Designing a nanobody against an IS110-like transposase domain

The target is a Transposase IS110-like N-terminal domain-containing protein from Actinomycetes, and the sequence used may represent only one domain. The site spans two helical stretches and nearby loops.

Target sequence: MIYRGCLHVPRMIVGVNTHKDEHVAVVVDKLGVRIGQRNLPTTNTGYVGLEHWASSLGEIDAFGVEGTGSYGAGLARFLRSQGHKVIEVNRPDRSARRRLGKSDAL

Starting nanobody: QVQLVESGGGLVQAGGSLRLSCAASGSTSGIFAMGWYRQAPGKQREVVATSVTGEPLYYADSVKGRFTISRDNDKNTVDLQMNNLKPEDTADYYCRARKKLEGGRSRDYWGQGTQVTVSS

Modelled complex:
Amino acid sequence: MIYRGCLHVPRMIVGVNTHKDEHVAVVVDKLGVRIGQRNLPTTNTGYVGLEHWASSLGEIDAFGVEGTGSYGAGLARFLRSQGHKVIEVNRPDRSARRRLGKSDAL
Amino acid sequence: QVQLVESGGGLVQAGGSLRLSCAASGSTSGIFAMGWYRQAPGKQREVVATSVTGEPLYYADSVKGRFTISRDNDKNTVDLQMNNLKPEDTADYYCRARKKLEGGRSRDYWGQGTQVTVSS
């Protein structure tokens, strides 16, 4: 993204549904609009790829990860080791949009 | 603004050692994480090692036992000691710093990279 005085990098939240063999990540902006989605393996390589991909889309405020004590534990540990904020969530990622205040719509 | 400058790259024979250094300058208050990443030709960038305040050090499996990361918070530097180098360690190595901003946000800064070439 080209950064100029009138252009801004989007602030985002990444929601992750976790499964035994793959994780499904959905990126949403402050208005709850889906920016992107990607499936990645439940492996260290998949975790690296997920973080790299999500970071390329904009500024990440937090990851909301399902099952941080179970299937999501490996991802949560990895994301924290990279300096990301990780929040445990209990809902399917594909429906976990957030509507943010209008101050972020500018 | 944070600027990151890497140094210490070069050509080394397999089995050799190199030490990479990265110095952060500018508005460095609030930096809480620094790390090293690498990108080999034709491959995606991958994390090598990271140091995050309050977290254990992280190493990629491919470098554990051979590489050591160290961070100096007073100098805002991060070093990567690379021992027993292998041809597969050949890559551009990049420094990353993460800084806390207002409102619970954080921002990433990247260096321009330093090339490491390990000959067989």

Numbering is sequential along each chain rather than following an antibody scheme. Every structure and outcome here is computed, and none has been confirmed by experiment.

At the start, all three of the nanobody's binding loops (CDRs) converge on target Phe78 to His84, where a helix ends in a loop. CDR3 also reaches the target's acidic Glu51 and Glu59. All mutations are in the binder, as are all residues not marked as the target's.

1. V52M, R98V and R105G alter CDR2 and CDR3. Val52 rests against target Gln82 and Gly83, Arg98 pairs with target Glu51 and hydrogen-bonds to target Gln82 and His84, and Arg105 pairs with target Glu59. Would this variant hold the target more firmly?

Result: No, far less firmly, by prediction. No reliable pose emerges. Removing two arginines that face acidic residues may be costly, but the three effects cannot be separated.

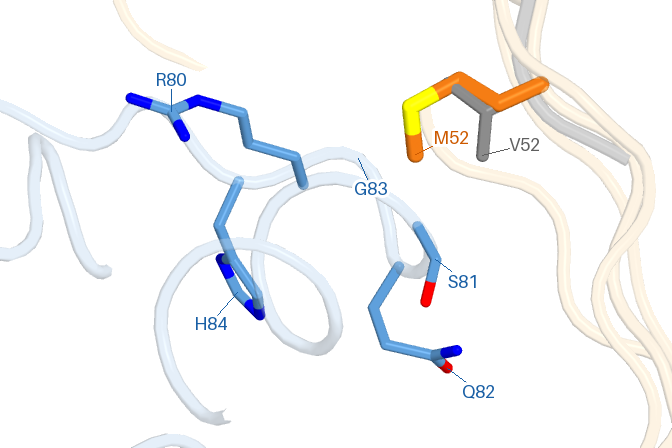
V52M overlaid on the earlier pose, with the old side chain gray, the new one orange and target Arg80 to His84 blue. Dashes in these pictures mark polar contacts in a single prediction; the text counts only contacts that most of the models share.

2. Y58S, R96N and R105E come together. Tyr58 in CDR2 lies against target Phe78 and Ser81, Arg96 grazes target Gln82, and Arg105 sits by target Arg11 and Glu59. How would this variant fare against the starting design?

Result: Likely far worse. The binder cannot be placed with confidence. Plausible causes are the lost aromatic ring and a negative charge facing target Glu59.

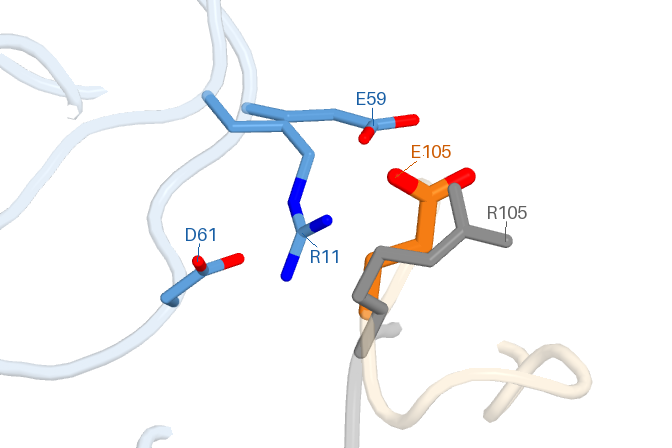
R105E overlaid on the earlier pose, with target Arg11, Glu59 and Asp61.

3. F32N replaces a CDR1 ring that covers target Gly83 with a small amide. Does the binder then bind more or less avidly?

Result: Far less avidly, the prediction suggests, and its position becomes uncertain. Glycine leaves the backbone exposed for a ring to lie on, and this variant apparently has nothing to make up for losing that contact.

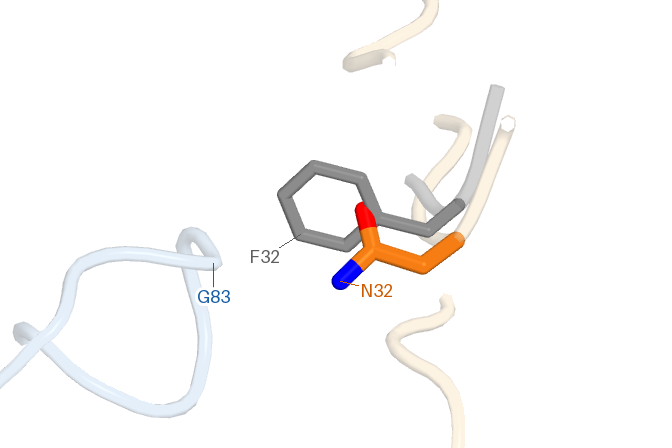
F32N beside target Gly83.

4. Y58R puts a flexible, charged side chain where tyrosine meets target Phe78 and Ser81. Should we expect the binder to improve?

Result: No, expect a large decline. No dependable arrangement is found. The nonpolar face of target Phe78 probably suits an aromatic neighbour better than a charged one.

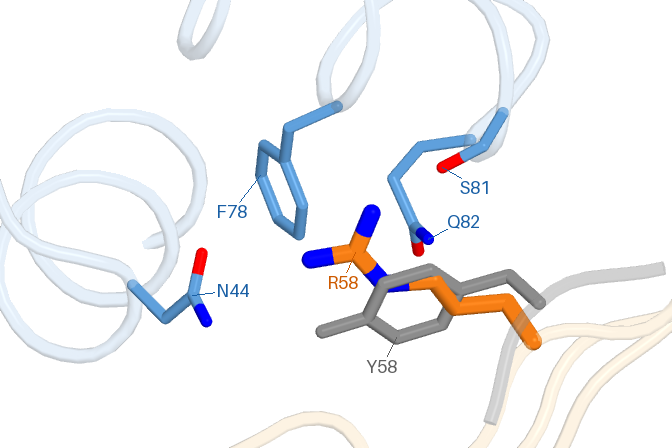
Y58R with target Asn44, Phe78, Ser81 and Gln82.

5. R98Y removes the arginine that forms a salt bridge with target Glu51, lies along target Gly83 and hydrogen-bonds to the target's His84 and Gln82 backbone. Would it be expected to raise or lower binding?

Result: Lower it sharply, most likely. The modelled complex is poorly defined. A rigid, neutral tyrosine presumably cannot reproduce arginine's reach and spread of hydrogen bonds.

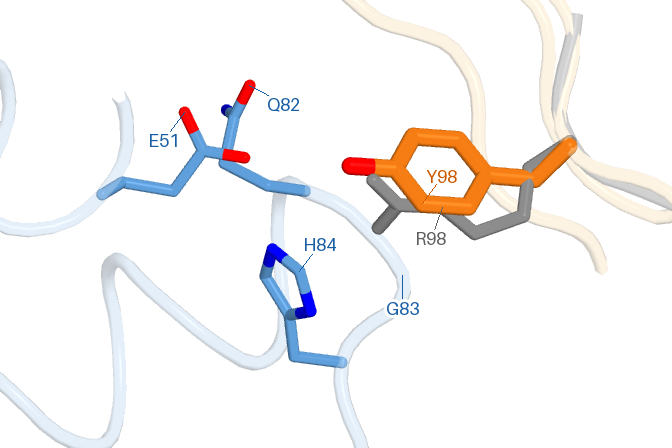
R98Y overlaid on the earlier pose, with target Glu51 and Gln82 to His84.

6. T50Q, V52P and E55L rework CDR2. Thr50 hydrogen-bonds to the target's Gln82 and Ser81 backbone, Val52 touches target Gln82 and Gly83, and Glu55 leans on target Arg80. Does this strengthen or weaken the complex?

Result: It greatly weakens the predicted complex, leaving no trustworthy pose. Proline may distort the loop, or the longer glutamine may crowd the helix end, though neither is tested alone.

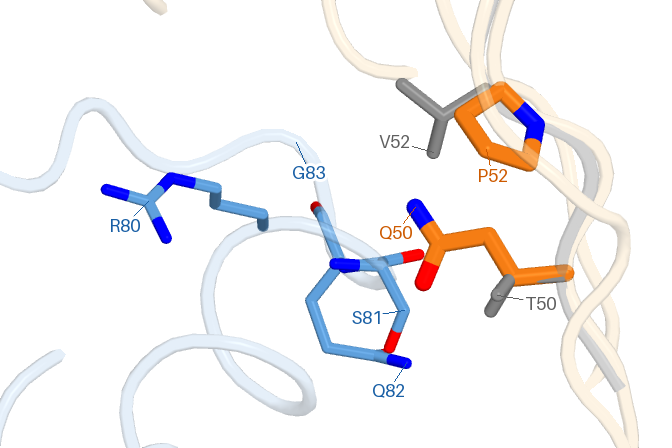
T50Q and V52P overlaid on the earlier pose, with target Arg80 to Gly83.

7. F32N, V52T and K100W change all three CDRs. Phe32 and Val52 both meet target Gly83, Val52 also meets target Gln82, and Lys100 has no lasting contact. Would this variant hold the target more firmly?

Result: Yes, more firmly, as modelled, and all three mutations carry forward in the best design so far. Thr52 hydrogen-bonds to the backbone of target Ser81 and Gly83. Trp100 bonds to that same Gly83 backbone and lies against target Lys85, while Asn32 only brushes target Gly83. Thr50 settles against target Gln82, Tyr37 loses its bond to that residue, and Thr50 and Tyr58 lose contacts with target Ser81. Since F32N alone is harmful, the new contacts of Thr52, Trp100 or both probably compensate.

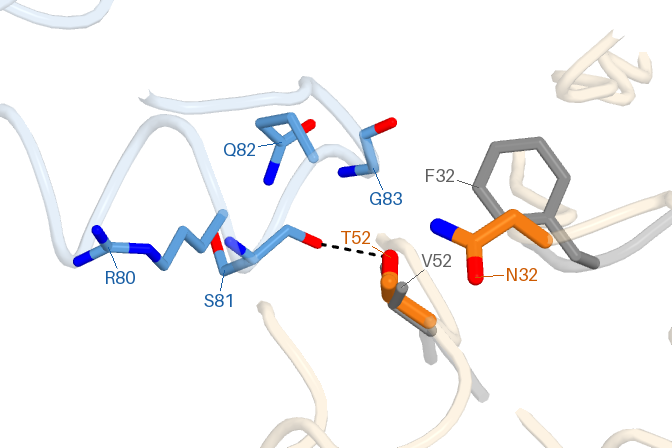
V52T and F32N with target Arg80 to Gly83.

8. Y58I, R105E and S106H replace the ring on target Phe78, the arginine paired with target Glu59, and a serine that skims target Glu59 to Asp61. How would this variant fare against the best design so far?

Result: Likely far worse, with no clear placement on the target. Repulsion from target Glu59, loss of the ring and histidine's bulk could each contribute.

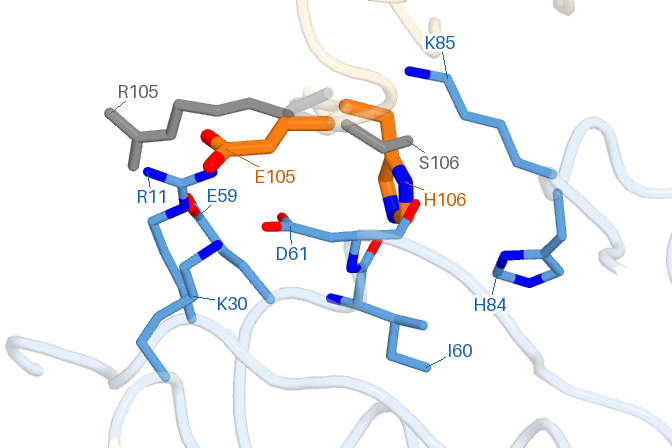
R105E and S106H overlaid on the earlier pose, near target Arg11, Glu59 to Asp61, His84 and Lys85.

9. T50K, Y58I and R107T change residues that respectively hydrogen-bond to target Gln82, touch target Phe78 and form a salt bridge with target Glu59. Does the binder then bind more or less avidly?

Result: Far less avidly, by computation. No convincing pose remains, perhaps because three separate attachments are disturbed at once and lysine needs more room than threonine.

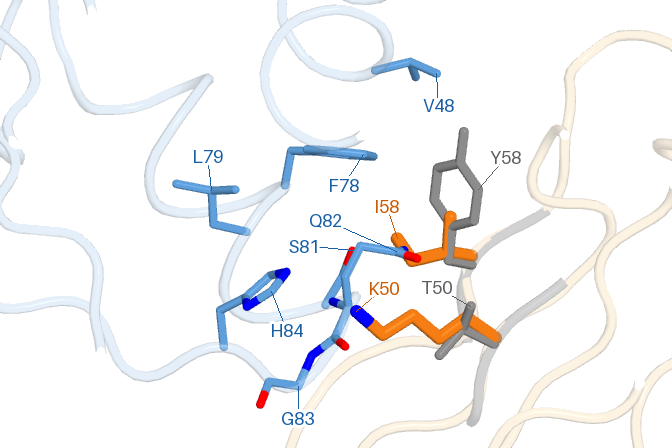
Y58I and T50K overlaid on the earlier pose, near target Val48, Phe78, Ser81 and Gln82.

10. Y58D substitutes a short acidic side chain for the ring against target Phe78. Should we expect the binder to improve?

Result: No, expect a large decline. Asp58 touches target Ser81 and hydrogen-bonds to target Gln82 but leaves target Phe78. The new polar bond apparently cannot repay the lost nonpolar contact, consistent with Y58R.

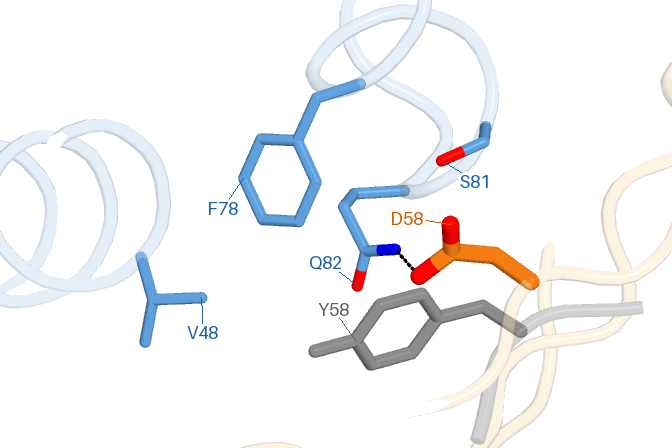
Y58D with target Val48, Phe78, Ser81 and Gln82.

11. Y58F, G104Y and S106E remove a hydroxyl from CDR2 and enlarge two CDR3 residues. Tyr58 touches target Phe78, the Gly104 backbone bonds to target Lys85, and Ser106 skims target Glu59 to Asp61. Would this be expected to raise or lower binding?

Result: Lower it greatly, most likely. Phe58 meets target Phe78 and Gln82, Tyr104 meets target Lys85 and Ile87, and Glu106 touches target Ile60 and bonds to target His84 and Lys85. Despite these and other new contacts, Arg98 no longer lies against target His84, Gly103 loses its backbone bond to target Arg11, and Arg105 loses its salt bridge. The larger residues may disturb CDR3's fit, although the missing hydroxyl could also matter.

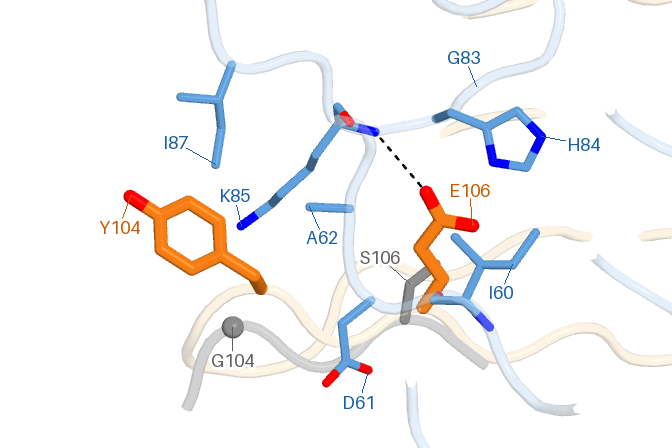
S106E and G104Y near target Ile60, His84, Lys85 and Ile87.

12. T52R, Y58F and R98K alter the threonine bonded to target Ser81 and Gly83, the ring on target Phe78, and the arginine linking target Glu51, Gln82 and His84. Does this strengthen or weaken the complex?

Result: It severely weakens the modelled complex, whose geometry becomes unreliable. Lysine keeps the charge but lacks arginine's broad hydrogen-bonding head, and Arg52 may be too large for its place.

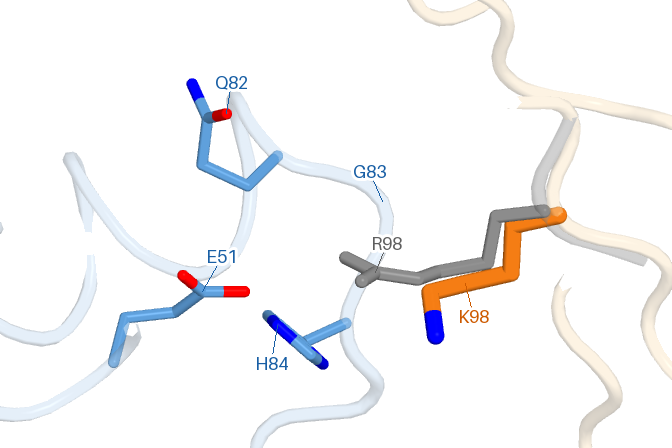
R98K overlaid on the earlier pose, with target Glu51 and Gln82 to His84.

13. A33R, Y58K and S106G are combined. Ala33 lightly touches target Gln82 and Gly83, Tyr58 meets target Phe78, and Ser106 grazes target Glu59 to Asp61. Would this variant hold the target more firmly?

Result: No, it is predicted to hold far less firmly, without a settled pose. Another charge in place of Tyr58 fits the earlier losses, but crowding by Arg33 or a looser CDR3 may contribute.

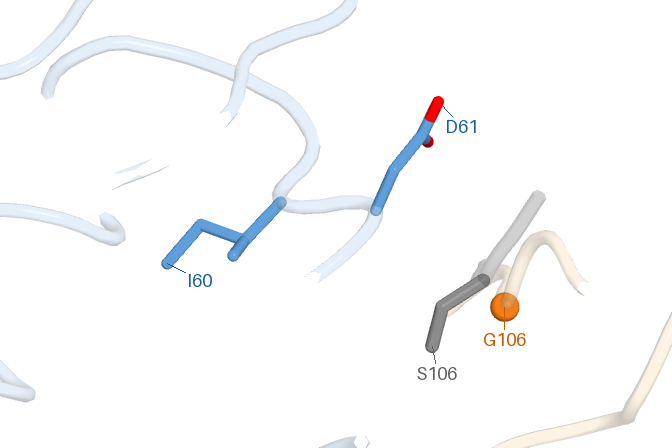
S106G overlaid on the earlier pose, with target Ile60 and Asp61.

14. R96N shortens and neutralizes a CDR3 residue that just reaches target Gln82. How would it fare against the best design so far?

Result: Likely on par, and it is not kept. Asn96 makes no lasting contact, Asn32 gains a bond to the target Gly83 backbone, and Arg105 loses its salt bridge to target Glu59. These shifts may be minor or may cancel.

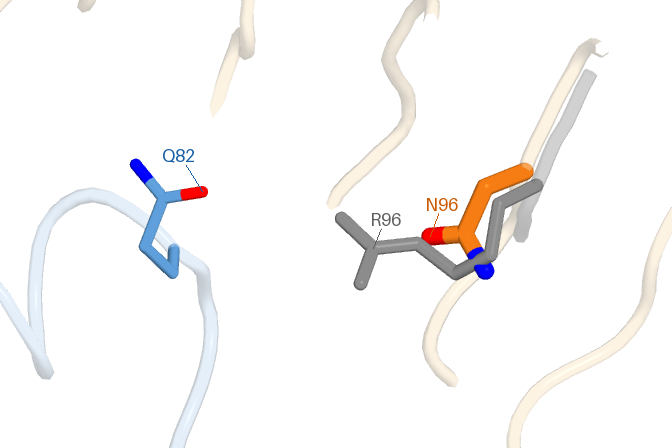
R96N beside target Gln82.

15. W100Q replaces the tryptophan that bonds to the target Gly83 backbone and lies against target Lys85. Does the binder then bind more or less avidly?

Result: Less avidly, by prediction, so Trp100 stays. Gln100 only grazes target Gly83. Arg96 gains a bond to the target Gln82 backbone, but Gly103 loses its bond to target Arg11. Tryptophan probably helps by combining a hydrogen-bond donor with a broad face for lysine's hydrocarbon chain.

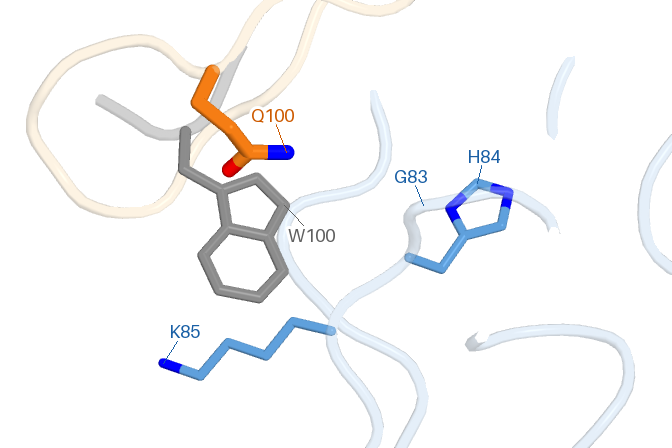
W100Q with target Gly83, His84 and Lys85.

16. A33I, E55K and R98L change the alanine near target Gln82 and Gly83, the glutamate against target Arg80 and Ser81, and the arginine bonded to target Glu51, Gln82 and His84. Should we expect the binder to improve?

Result: No, expect a steep decline, with no credible placement. Leucine cannot supply arginine's side-chain hydrogen bonds, and Lys55 may repel target Arg80, but each mutation's share is unknown.

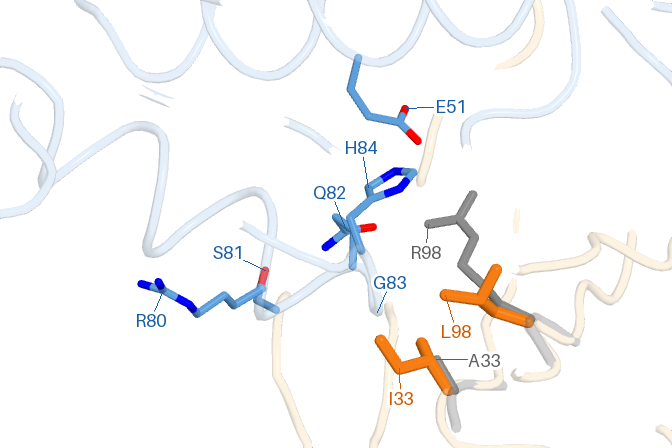
R98L and A33I overlaid on the earlier pose, with target Glu51 and Arg80 to His84.

17. D108N removes the negative charge from a CDR3 residue that has no persistent target contact. Would it be expected to raise or lower binding?

Result: Raise it, most likely, and the mutation is kept. Asn108 makes no persistent contact either. Arg98 trades its links to target Glu51 and Gln82 for bonds to the backbone of target Ile60 and Gly83, Arg96 bonds to the target Gln82 backbone, and Thr52 eases away from target Gly83. Removing the charge may free the arginines to reposition, though no direct contact explains the gain.

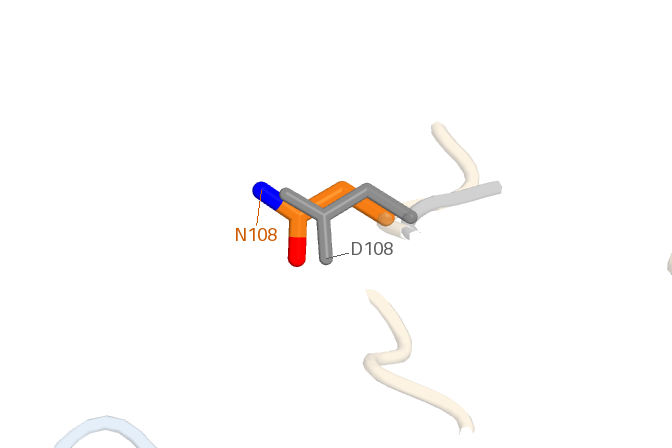
D108N, with no target residue close enough to be drawn.

The best design overall carries F32N, V52T, K100W and D108N. It is predicted to bind far better than the starting nanobody, with a confidently modelled interface.

Final nanobody: QVQLVESGGGLVQAGGSLRLSCAASGSTSGINAMGWYRQAPGKQREVVATSTTGEPLYYADSVKGRFTISRDNDKNTVDLQMNNLKPEDTADYYCRARKWLEGGRSRNYWGQGTQVTVSS

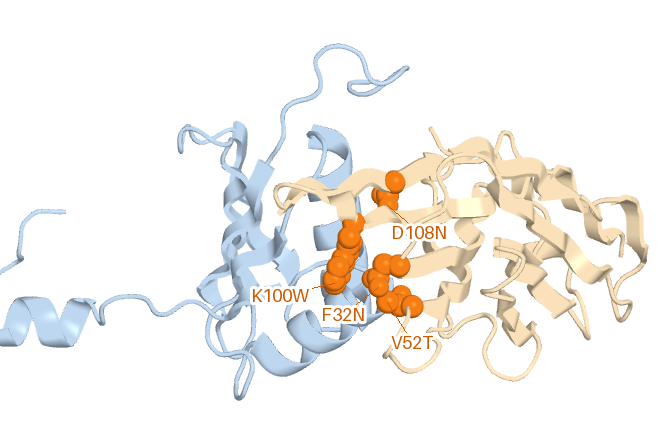
The final complex, with the target pale blue, the binder pale orange and side chains that differ from the start as orange spheres.

The predictions favor a binder that offers hydrogen bonds to the exposed backbone of target Ser81 to Gly83 and places aromatic rings on either side. Single mutations give the clearest support to Tyr58 against target Phe78, Arg98 as a long, branched donor around target Gly83 and His84, and Trp100 between target Gly83 and Lys85. Evidence from combined mutations is less direct, but favors small hydroxyl side chains at binder positions 50 and 52, small residues at 104 and 106, and arginines at 105 and 107 facing target Glu59. Away from the contact surface, neutral Asn108 is preferred to aspartate.

The predictions argue against charged replacements for Tyr58, replacing Arg98, and removing Phe32 without other support near target Gly83. Acidic residues at binder positions 105 and 106 are also suspect, though they appear only alongside other mutations. On this target, new contacts count for little when they come at the expense of the ring on target Phe78 or the fit of CDR3.